# Nanobody design against a MobA-like NTP transferase domain

The target was a MobA-like NTP transferase domain-containing protein from Erythrobacteraceae.

Target sequence: MDRRLGVALLAAGSSKRFGKADKLAADYRGRMLAQYAALAIPVERFEKAWVVSSAPDHPCEPTWRDSGFSPLLNPDATYGMGTSVALAARAAIEASLDGLLIALADMPLVPRSHFEALIQSCEGPERLAVSALGKVRMPPAIFGSAHFSRLGDTAGDRGARELLGQGVIVECPAAWLKDIDTINDLSG

Starting nanobody, numbered sequentially along the chain: EVQLVESGGGLVQPGGSLRLSCTTSTSLSRFVAWGWYRQAPGKQRELVASISSTGSTIYADSMKGRFTISRDNARNTVFLEMNNLTTEDTAVYYCNAARVKRGYHPKDYWGQGTQVTVSS

Predicted starting complex, target first:
């Protein structure tokens, strides 16, 4: 038990471009979309595993609980993903964690090996590691504890975005970072 | 409208070589990454190789040392050199290209695929 790590699976995003249904409950390749990231994340590596949602009684909550994720409720989710990151960072401070991995529930094709590589690339409190697609830096990303205060105090995406630019790069192919945003995205 | 067209597939004996090409309908500079994936009958599509706009490459473990991805920006083409092929390499090979739209939303594009068959 060398480092006390947490993971926050961000699931409070809008399904506006998906129509009226919650996209995370939709079928993707024969399985509920919400299951993919939850199954791929190496939950046994984490002392705390949270799923960040916008309302109680999310239809996918039993699925996430079965995979070891506890809910964090974000009432401010409509103001953007940055509010969910801030909530997770504050929970990580309260739990005295050494690192926090941020993952997206609508990104179903990130393999376990990529999460492992991120963990291995973040070996201290001032370290962070980010997924990279060419020159673009994005989640999933892992932050050492020195960054938690900055993540927790920012109301928008700017603080997290600036930090992503500083991280150790863990490159990945584009197909791993596919996100499901519209109904048409379910066809691939 | 982005279109990707694969070519260079075919029948080859074990131990043989093939070069796949993927030509895009638009400049490669519009994308941040390119890749080759394959799908054998009854299997899921899997990564073969990827190359980024910075030139960095990723290969699936089973392809190491045998396959090489490269690109030619002037010709809007991405290549896959495949050497020392075995029957386990038999699959439809797909070209992929990706760009990032607003925020962190990768958008990828796929070709229709080219068949590679390795048999005696």
């Amino acid at each position: 038990m060398d480092r006390r790590l947490g993971v926050a699976l961000l699931a409070a995003g809008s399904s506006k471009r998906f129509g009226k249904a919650d996209k995370l409950a939709a079928d993707y390749r024969g399985r509920m979309l919400a299951q993919y990231a939850a199954l791929a994340i190496p939950v046994e590596r984490f002392e705390k595993a949270w799923v960040v949602s916008s309302a109680p009684d999310h239809p996918c909550e039993p699925t996430w609980r079965d995979s070891g994720f506890s809910p964090l409720l974000n009432p401010d989710a409509t103001y953007g993903m940055g509010t969910s990151v801030a909530l997770a960072a504050r929970a990580a401070i309260e739990a005295s964690l050494d690192g926090l991995l941020i993952a997206l529930a609508d990104m179903p094709l990130v393999p376990r090996s990529h999460f492992e590589a991120l963990i291995q690339s973040c070996e201290g409190p001032e370290r962070l590691a980010v997924s990279a697609l060419g020159k673009v830096r994005m989640p999933p990303a892992i932050f050492g504890s020195a960054h938690f205060s900055r993540l927790g105090d920012t109301a928008g995406d700017r603080g997290a975005r600036e930090l992503l630019g500083q991280g150790v790069i863990v490159e990945c192919p584009a197909a791993w970072l596919k996100d499901i945003d519209t109904i048409n995205d379910l066809s691939g | 409208e982005v279109q990707l067209v694969e070519s260079g597939g075919g029948l080859v004996q074990p131990g043989g070589s093939l070069r796949l090409s993927c030509t895009t309908s638009t400049s490669l500079s519009r994308f941040v990454a390119w890749g080759w994936y394959r799908q054998a009958p009854g299997k899921q599509r899997e990564l073969v190789a990827s190359i980024s706009s910075t030139g960095s490459t990723i290969y699936a473990d089973s392809m190491k040392g045998r396959f090489t991805i490269s690109r030619d920006n002037a010709r809007n083409t991405v290549f896959l050199e495949m050497n020392n092929l075995t029957t386990e390499d038999t699959a439809v090979y797909y070209c992929n290209a990706a760009r990032v739209k607003r925020g962190y939303h990768p958008k990828d594009y796929w070709g229709q695929g080219t068949q590679v068959t390795v048999s005696s």

All structures and binding effects here are computed estimates that experiments would have to confirm.

## Design 1: I58R + A98Y

Predicted binding after I58R + A98Y deteriorated sharply. In the starting binder, I58 in CDR2 lay against target E171 and C172, while A98 in CDR3 only grazed target A174. The variant could not be placed reliably on the target, so its contacts were unknown. Arginine might seem a natural partner for E171, but it replaced a compact hydrophobic side chain, and tyrosine may have needed more room than position 98 offered. The starting binder remained the template, the best design so far and the basis for the next.

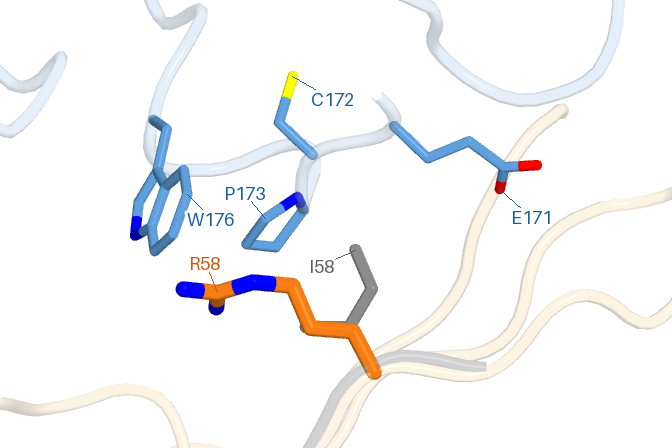
I58R near target E171, C172 and P173, with the variant laid onto the earlier pose, the old side chain gray, the new one orange and target residues blue. In every panel, a dashed line is a polar contact in that particular model; only those that persist from model to model count as bonds in the text.

## Design 2: S50N + S56R

The binder carrying S50N + S56R roughly matched the template in predicted binding. Both positions lay in CDR2. N50 rested against target P173, as serine had. R56 gave up the serine's hydrogen bond to target E171 and instead lay along I169 and E171. Contact from the longer side chain may have offset the lost bond. Neither mutation was kept.

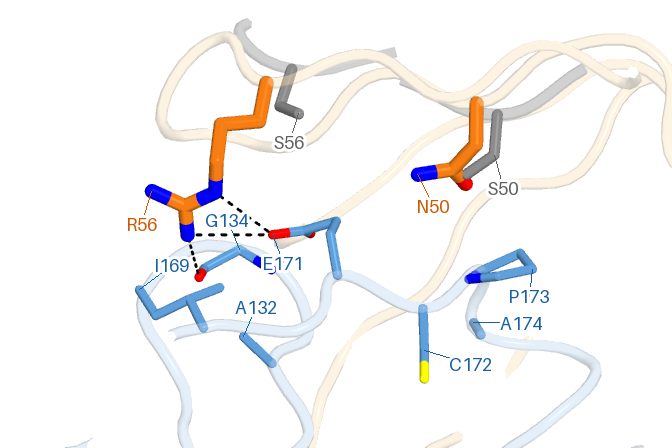
S56R and S50N beside target I169, E171 and P173.

## Design 3: T54H + P106K

The predicted affinity of the T54H + P106K variant came out far behind the template's. T54 in CDR2 had touched target K135, and P106 in CDR3 had sat against the hydrophobic target residues L133, M138 and L177. No dependable pose emerged for the variant. A charged lysine plausibly suited that greasy patch poorly, although the larger histidine at 54 could also have contributed. The template stood.

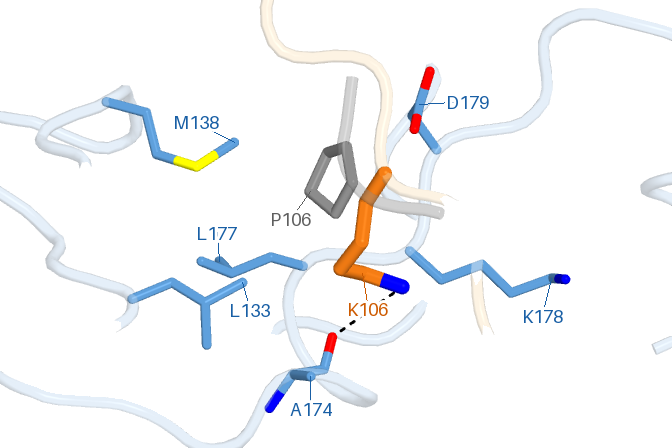
P106K among target L133, M138, L177 and K178.

## Design 4: I58D + H105M

The model estimated that I58D + H105M greatly diminished binding. The complex was too uncertain to read, leaving only the old contacts as a guide. Aspartate at 58 would have put a negative charge beside target E171. In CDR3, methionine could not have reproduced the hydrogen bond from H105 to target D179. Either change could explain the loss, and both were discarded.

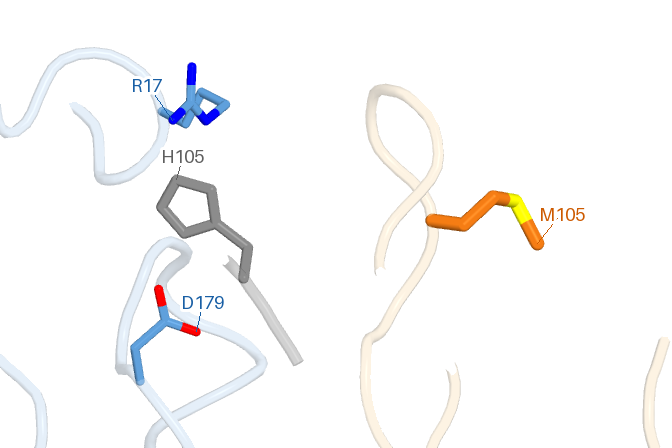
H105M near target R17 and D179, with the variant laid onto the earlier pose.

## Design 5: S53D + P106L

S53D + P106L gave a large boost to predicted binding. In CDR2, S53 had only brushed target G134 and K135, whereas D53 settled against both and hydrogen-bonded to the K135 backbone. L106 exchanged the proline's contacts for ones with target A174, L177 and K178, and its backbone formed a hydrogen bond to D179. Binder T54 also reached target G134, and binder H105 reached target D181.

Proline lacks a backbone NH, so replacing it may have let CDR3 bond to this target loop. The share of the gain due to each mutation could not be separated. Both entered the template.

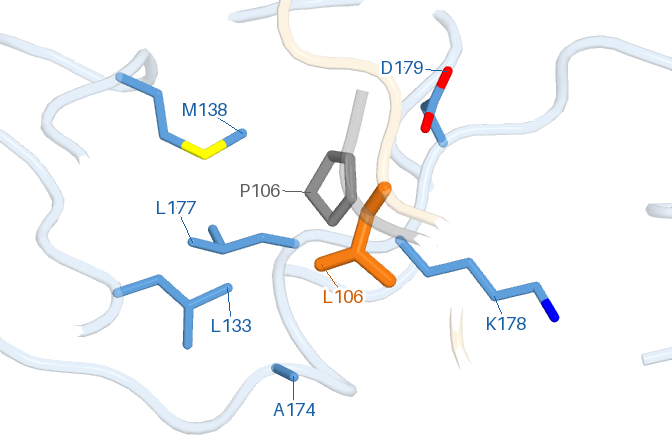
P106L beside target L133, A174, L177, K178 and D179.

## Design 6: K101R + D108L

K101R + D108L appeared beneficial to predicted binding. Both lay in CDR3, where neither lysine nor arginine at 101 held a stable contact with the target. D108 had formed a salt bridge with target K178, and L108 instead leaned against that residue. Binder R102 also came near the like-charged target R17.

Lysine has a long hydrocarbon stem that leucine can cover, and exposed salt bridges often contribute little because water competes for both charges. That offered a possible explanation, though the leucine was not tested alone. Both mutations were carried forward.

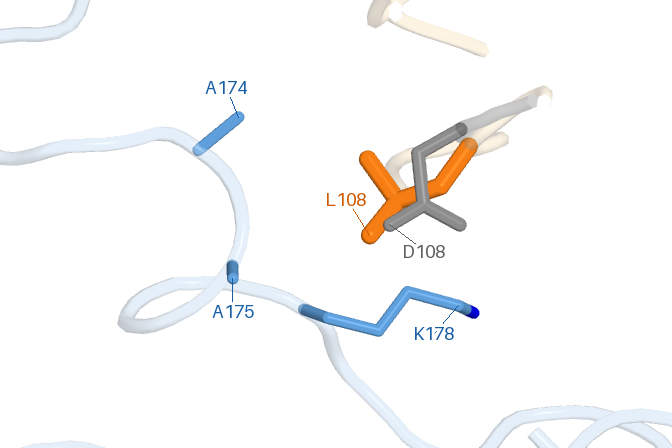
D108L next to target A174, A175 and K178.

## Design 7: D53R + L106Y

Modelled binding after D53R + L106Y deteriorated severely. In the template, D53 bonded to the backbone of target K135, while L106 touched target L133 and L177 and made backbone hydrogen bonds to K178 and D179. The variant found no trustworthy binding position. Arginine would have brought a positive charge toward K135, and tyrosine may have been too bulky to let the CDR3 backbone stay close. The template was unchanged.

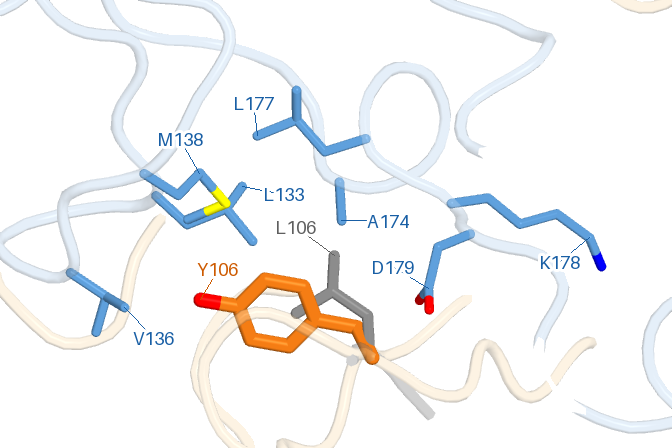
L106Y among target L133, M138, L177, K178 and D179.

## Design 8: A98P

The binder carrying A98P underperformed the template in predicted binding. Where alanine had scarcely reached target A174, proline contacted both A174 and L133, and binder V32 gained contact with target V136. These added contacts did not explain the decline. Proline may have strained the base of CDR3 or removed a backbone hydrogen bond within the nanobody. A98 was retained.

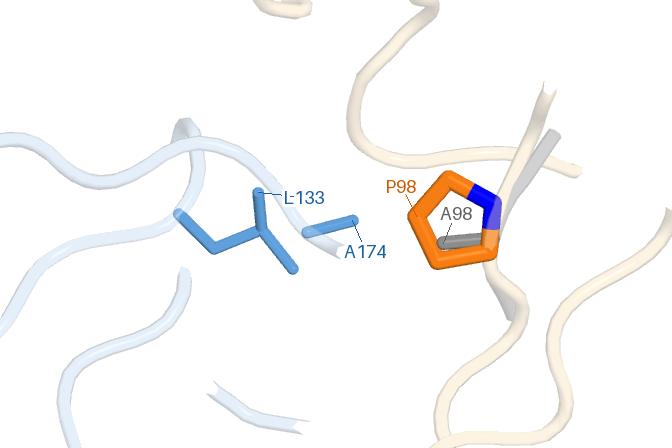
A98P beside target L133 and A174.

## Design 9: D53Y + T54W

The computed affinity of the D53Y + T54W variant came out behind the template's. W54 kept the threonine's contacts with target G134 and K135 and added V136, but Y53 made no lasting contact, forfeiting the bond to the K135 backbone. In CDR3, binder Y104 traded target L164 for target L104, and binder R101 formed a salt bridge with target D185. The extra aromatic surface apparently did not make up for the lost polar anchor, and neither mutation was adopted.

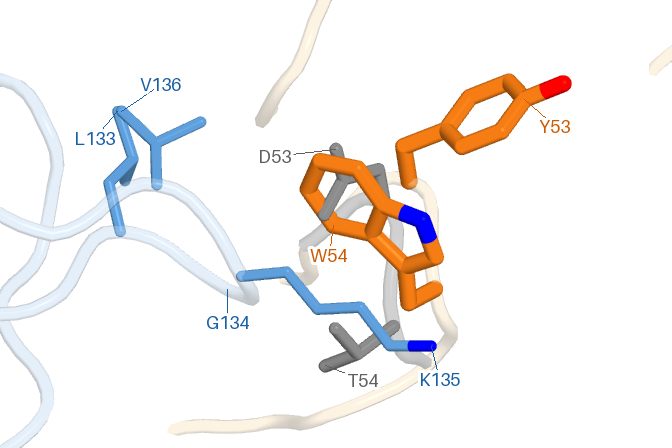
T54W and D53Y along target G134, K135 and V136.

## Design 10: S52N + L108T

The model estimated that S52N + L108T strongly diminished binding. S52 in CDR2 had made only marginal contact with target G134. N52 sat against it and hydrogen-bonded to target E171, but binder S56 lost its own bond to E171, so one donor seemed merely to replace another. T108 lost the leucine's hold on target K178. Binder V100 and Y104 also parted from target V136 and L164, respectively, although the R101 salt bridge to target D185 appeared again. The template stayed as it was.

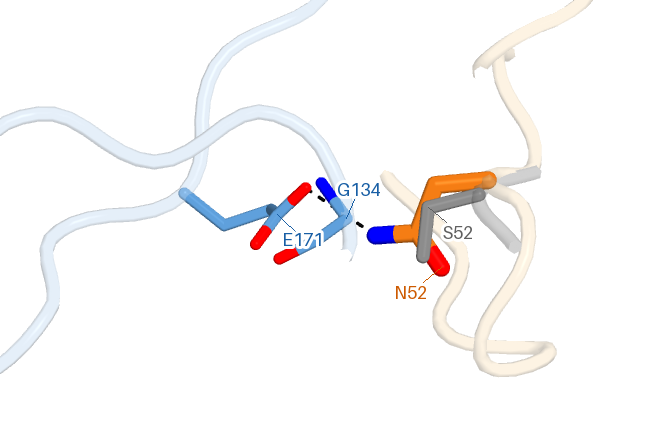
S52N near target G134 and E171.

## Design 11: L106A

L106A left predicted binding essentially as it was. Alanine lost the leucine's contacts with target L133 and L177 and the backbone bond to K178, yet kept the backbone bond to D179. Binder S50 also moved off target P173.

This single mutation suggested that the leucine side chain was dispensable, and that the backbone bond mattered more at this position. The earlier lysine and tyrosine variants could in principle have made that bond too, so their charge, bulk or accompanying mutations had probably interfered. L106 remained in the template.

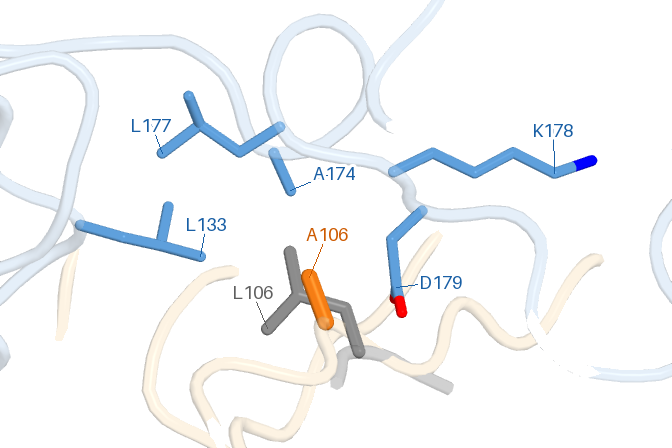
L106A beside target L133, L177, K178 and D179.

## Design 12: S52D + I58V

S52D + I58V appeared highly detrimental to predicted binding. D52 gained a hydrogen bond to the backbone of target G134. However, I58 had covered target E171, C172 and P173, and the shorter valine hardly reached even E171. Binder D53, V100 and Y104 lost their packing against target K135, V136 and L164, respectively. New CDR3 contacts with target L104, A174 and D185 evidently did not compensate. The smaller side chain at 58, or a new negative charge near D53 and target E171, could have been responsible. Both were dropped.

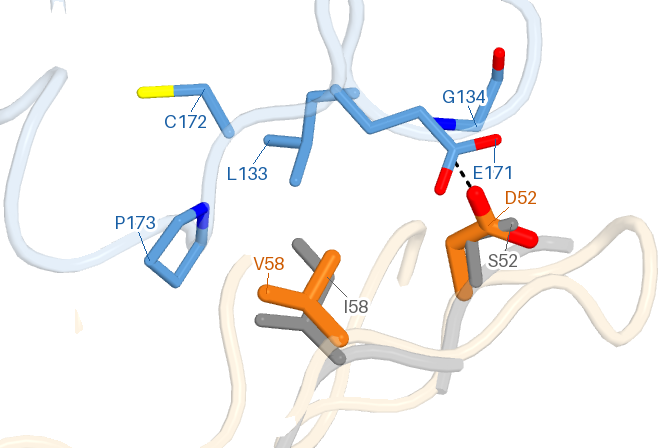
I58V and S52D near target G134, E171, C172 and P173.

## Design 13: A33T

Predicted binding after A33T improved. This CDR1 position touched target L133 both before and after the mutation. Elsewhere, binder L106 gained contact with target A174, while V32 left target L133 and both S50 and I58 left target P173. The contacts alone did not account for the gain, though the slightly larger, branched threonine may have fitted more snugly against L133. T33 joined the template.

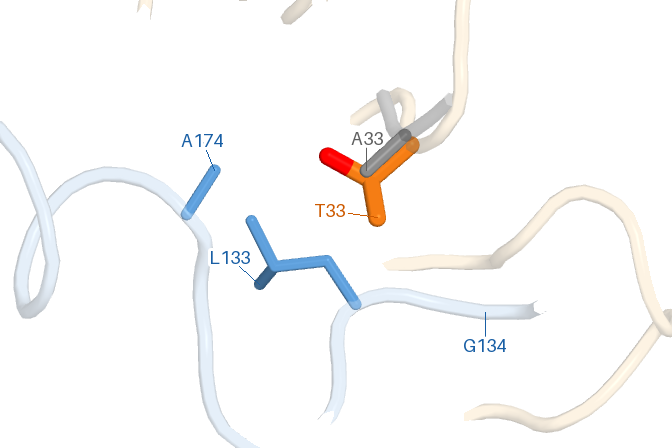
A33T beside target L133, G134 and A174.

## Design 14: S52I + T54D

The binder carrying S52I + T54D fell far short of the template in modelled binding. I52 made fuller contact with target G134 than serine had, but D54 lost the threonine's contacts with G134 and K135. Binder D53 came away from K135, and S56 lost its bond to target E171. New contacts from binder V32 to target V136 and from R101 to target D185 did not rescue the design, and R102 again approached target R17. Crowding at 52 or repulsion between the adjacent aspartates may have unseated CDR2. Neither mutation was kept.

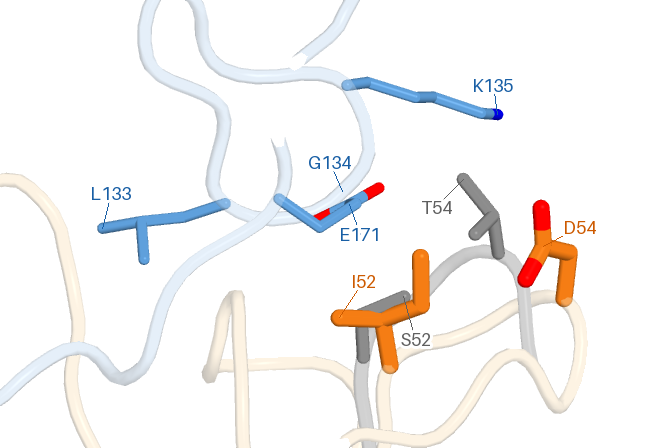
T54D and S52I near target G134, K135 and E171.

## Design 15: R99G + G103P

The predicted affinity of the R99G + G103P variant came out about even with the template's. Neither CDR3 position engaged the target consistently, before or after, which probably explained the tolerance. Binder L106 lost its contacts with target A174 and K178, including the backbone bond to K178. Meanwhile binder V32 reached target V136, R101 paired with target D185, and R102 lay near target R17. The template was retained.

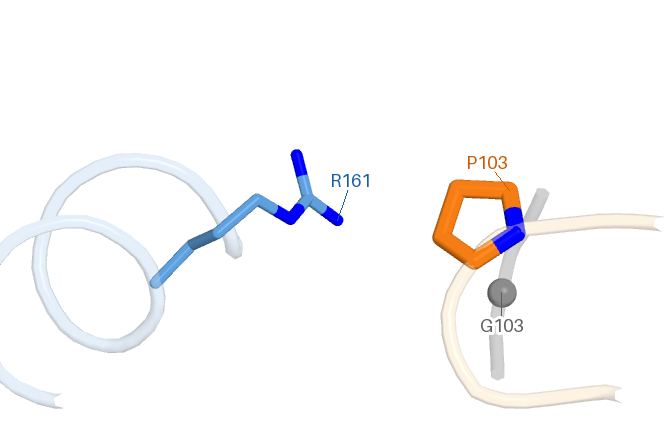
G103P near target R161.

## The final design and what the target favored

The best binder overall was design 13, which combined A33T + S53D + K101R + P106L + D108L. It was predicted to bind far better than the starting nanobody, with a confidently modelled interface.

Final sequence: EVQLVESGGGLVQPGGSLRLSCTTSTSLSRFVTWGWYRQAPGKQRELVASISDTGSTIYADSMKGRFTISRDNARNTVFLEMNNLTTEDTAVYYCNAARVRRGYHLKLYWGQGTQVTVSS

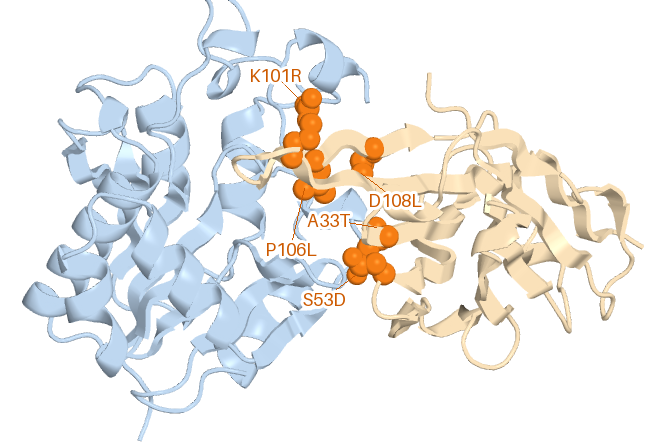
The whole final complex, with the target pale blue, the binder pale orange and side chains that differ from the start as orange spheres.

In CDR3, the predictions favored a residue at 106 whose backbone could bond to target D179, with leucine and alanine serving about equally. H105 also hydrogen-bonded to D179, and the preferred designs had hydrophobic L108 against target K178. Binder Y104 lay against target M81, M138 and P139, and V100 against target V136. These two, like framework Y37 and L47 at target A175 and P173, were never varied, so their best side chains remained unknown.

In CDR1 and CDR2, the predictions favored threonine at 33 against target L133, aspartate at 53 bonded to the target K135 backbone, and a small threonine at 54 beside it. They also favored keeping S52 small and I58 hydrophobic and long enough to cover target E171 and C172. Every replacement at 52, 54 or 58 accompanied a predicted loss, although always alongside a second mutation. Binder S56 bonded to E171, but that position tolerated arginine in the one pairing tried.

The predictions argued against proline at 98 and, less directly, against charge at 58, lysine or tyrosine at 106, and large side chains at 53. Added contacts alone were a poor guide: the salt bridge from binder R101 to target D185 recurred without any predicted gain, whereas a design that gave up the salt bridge to target K178 was predicted to bind better.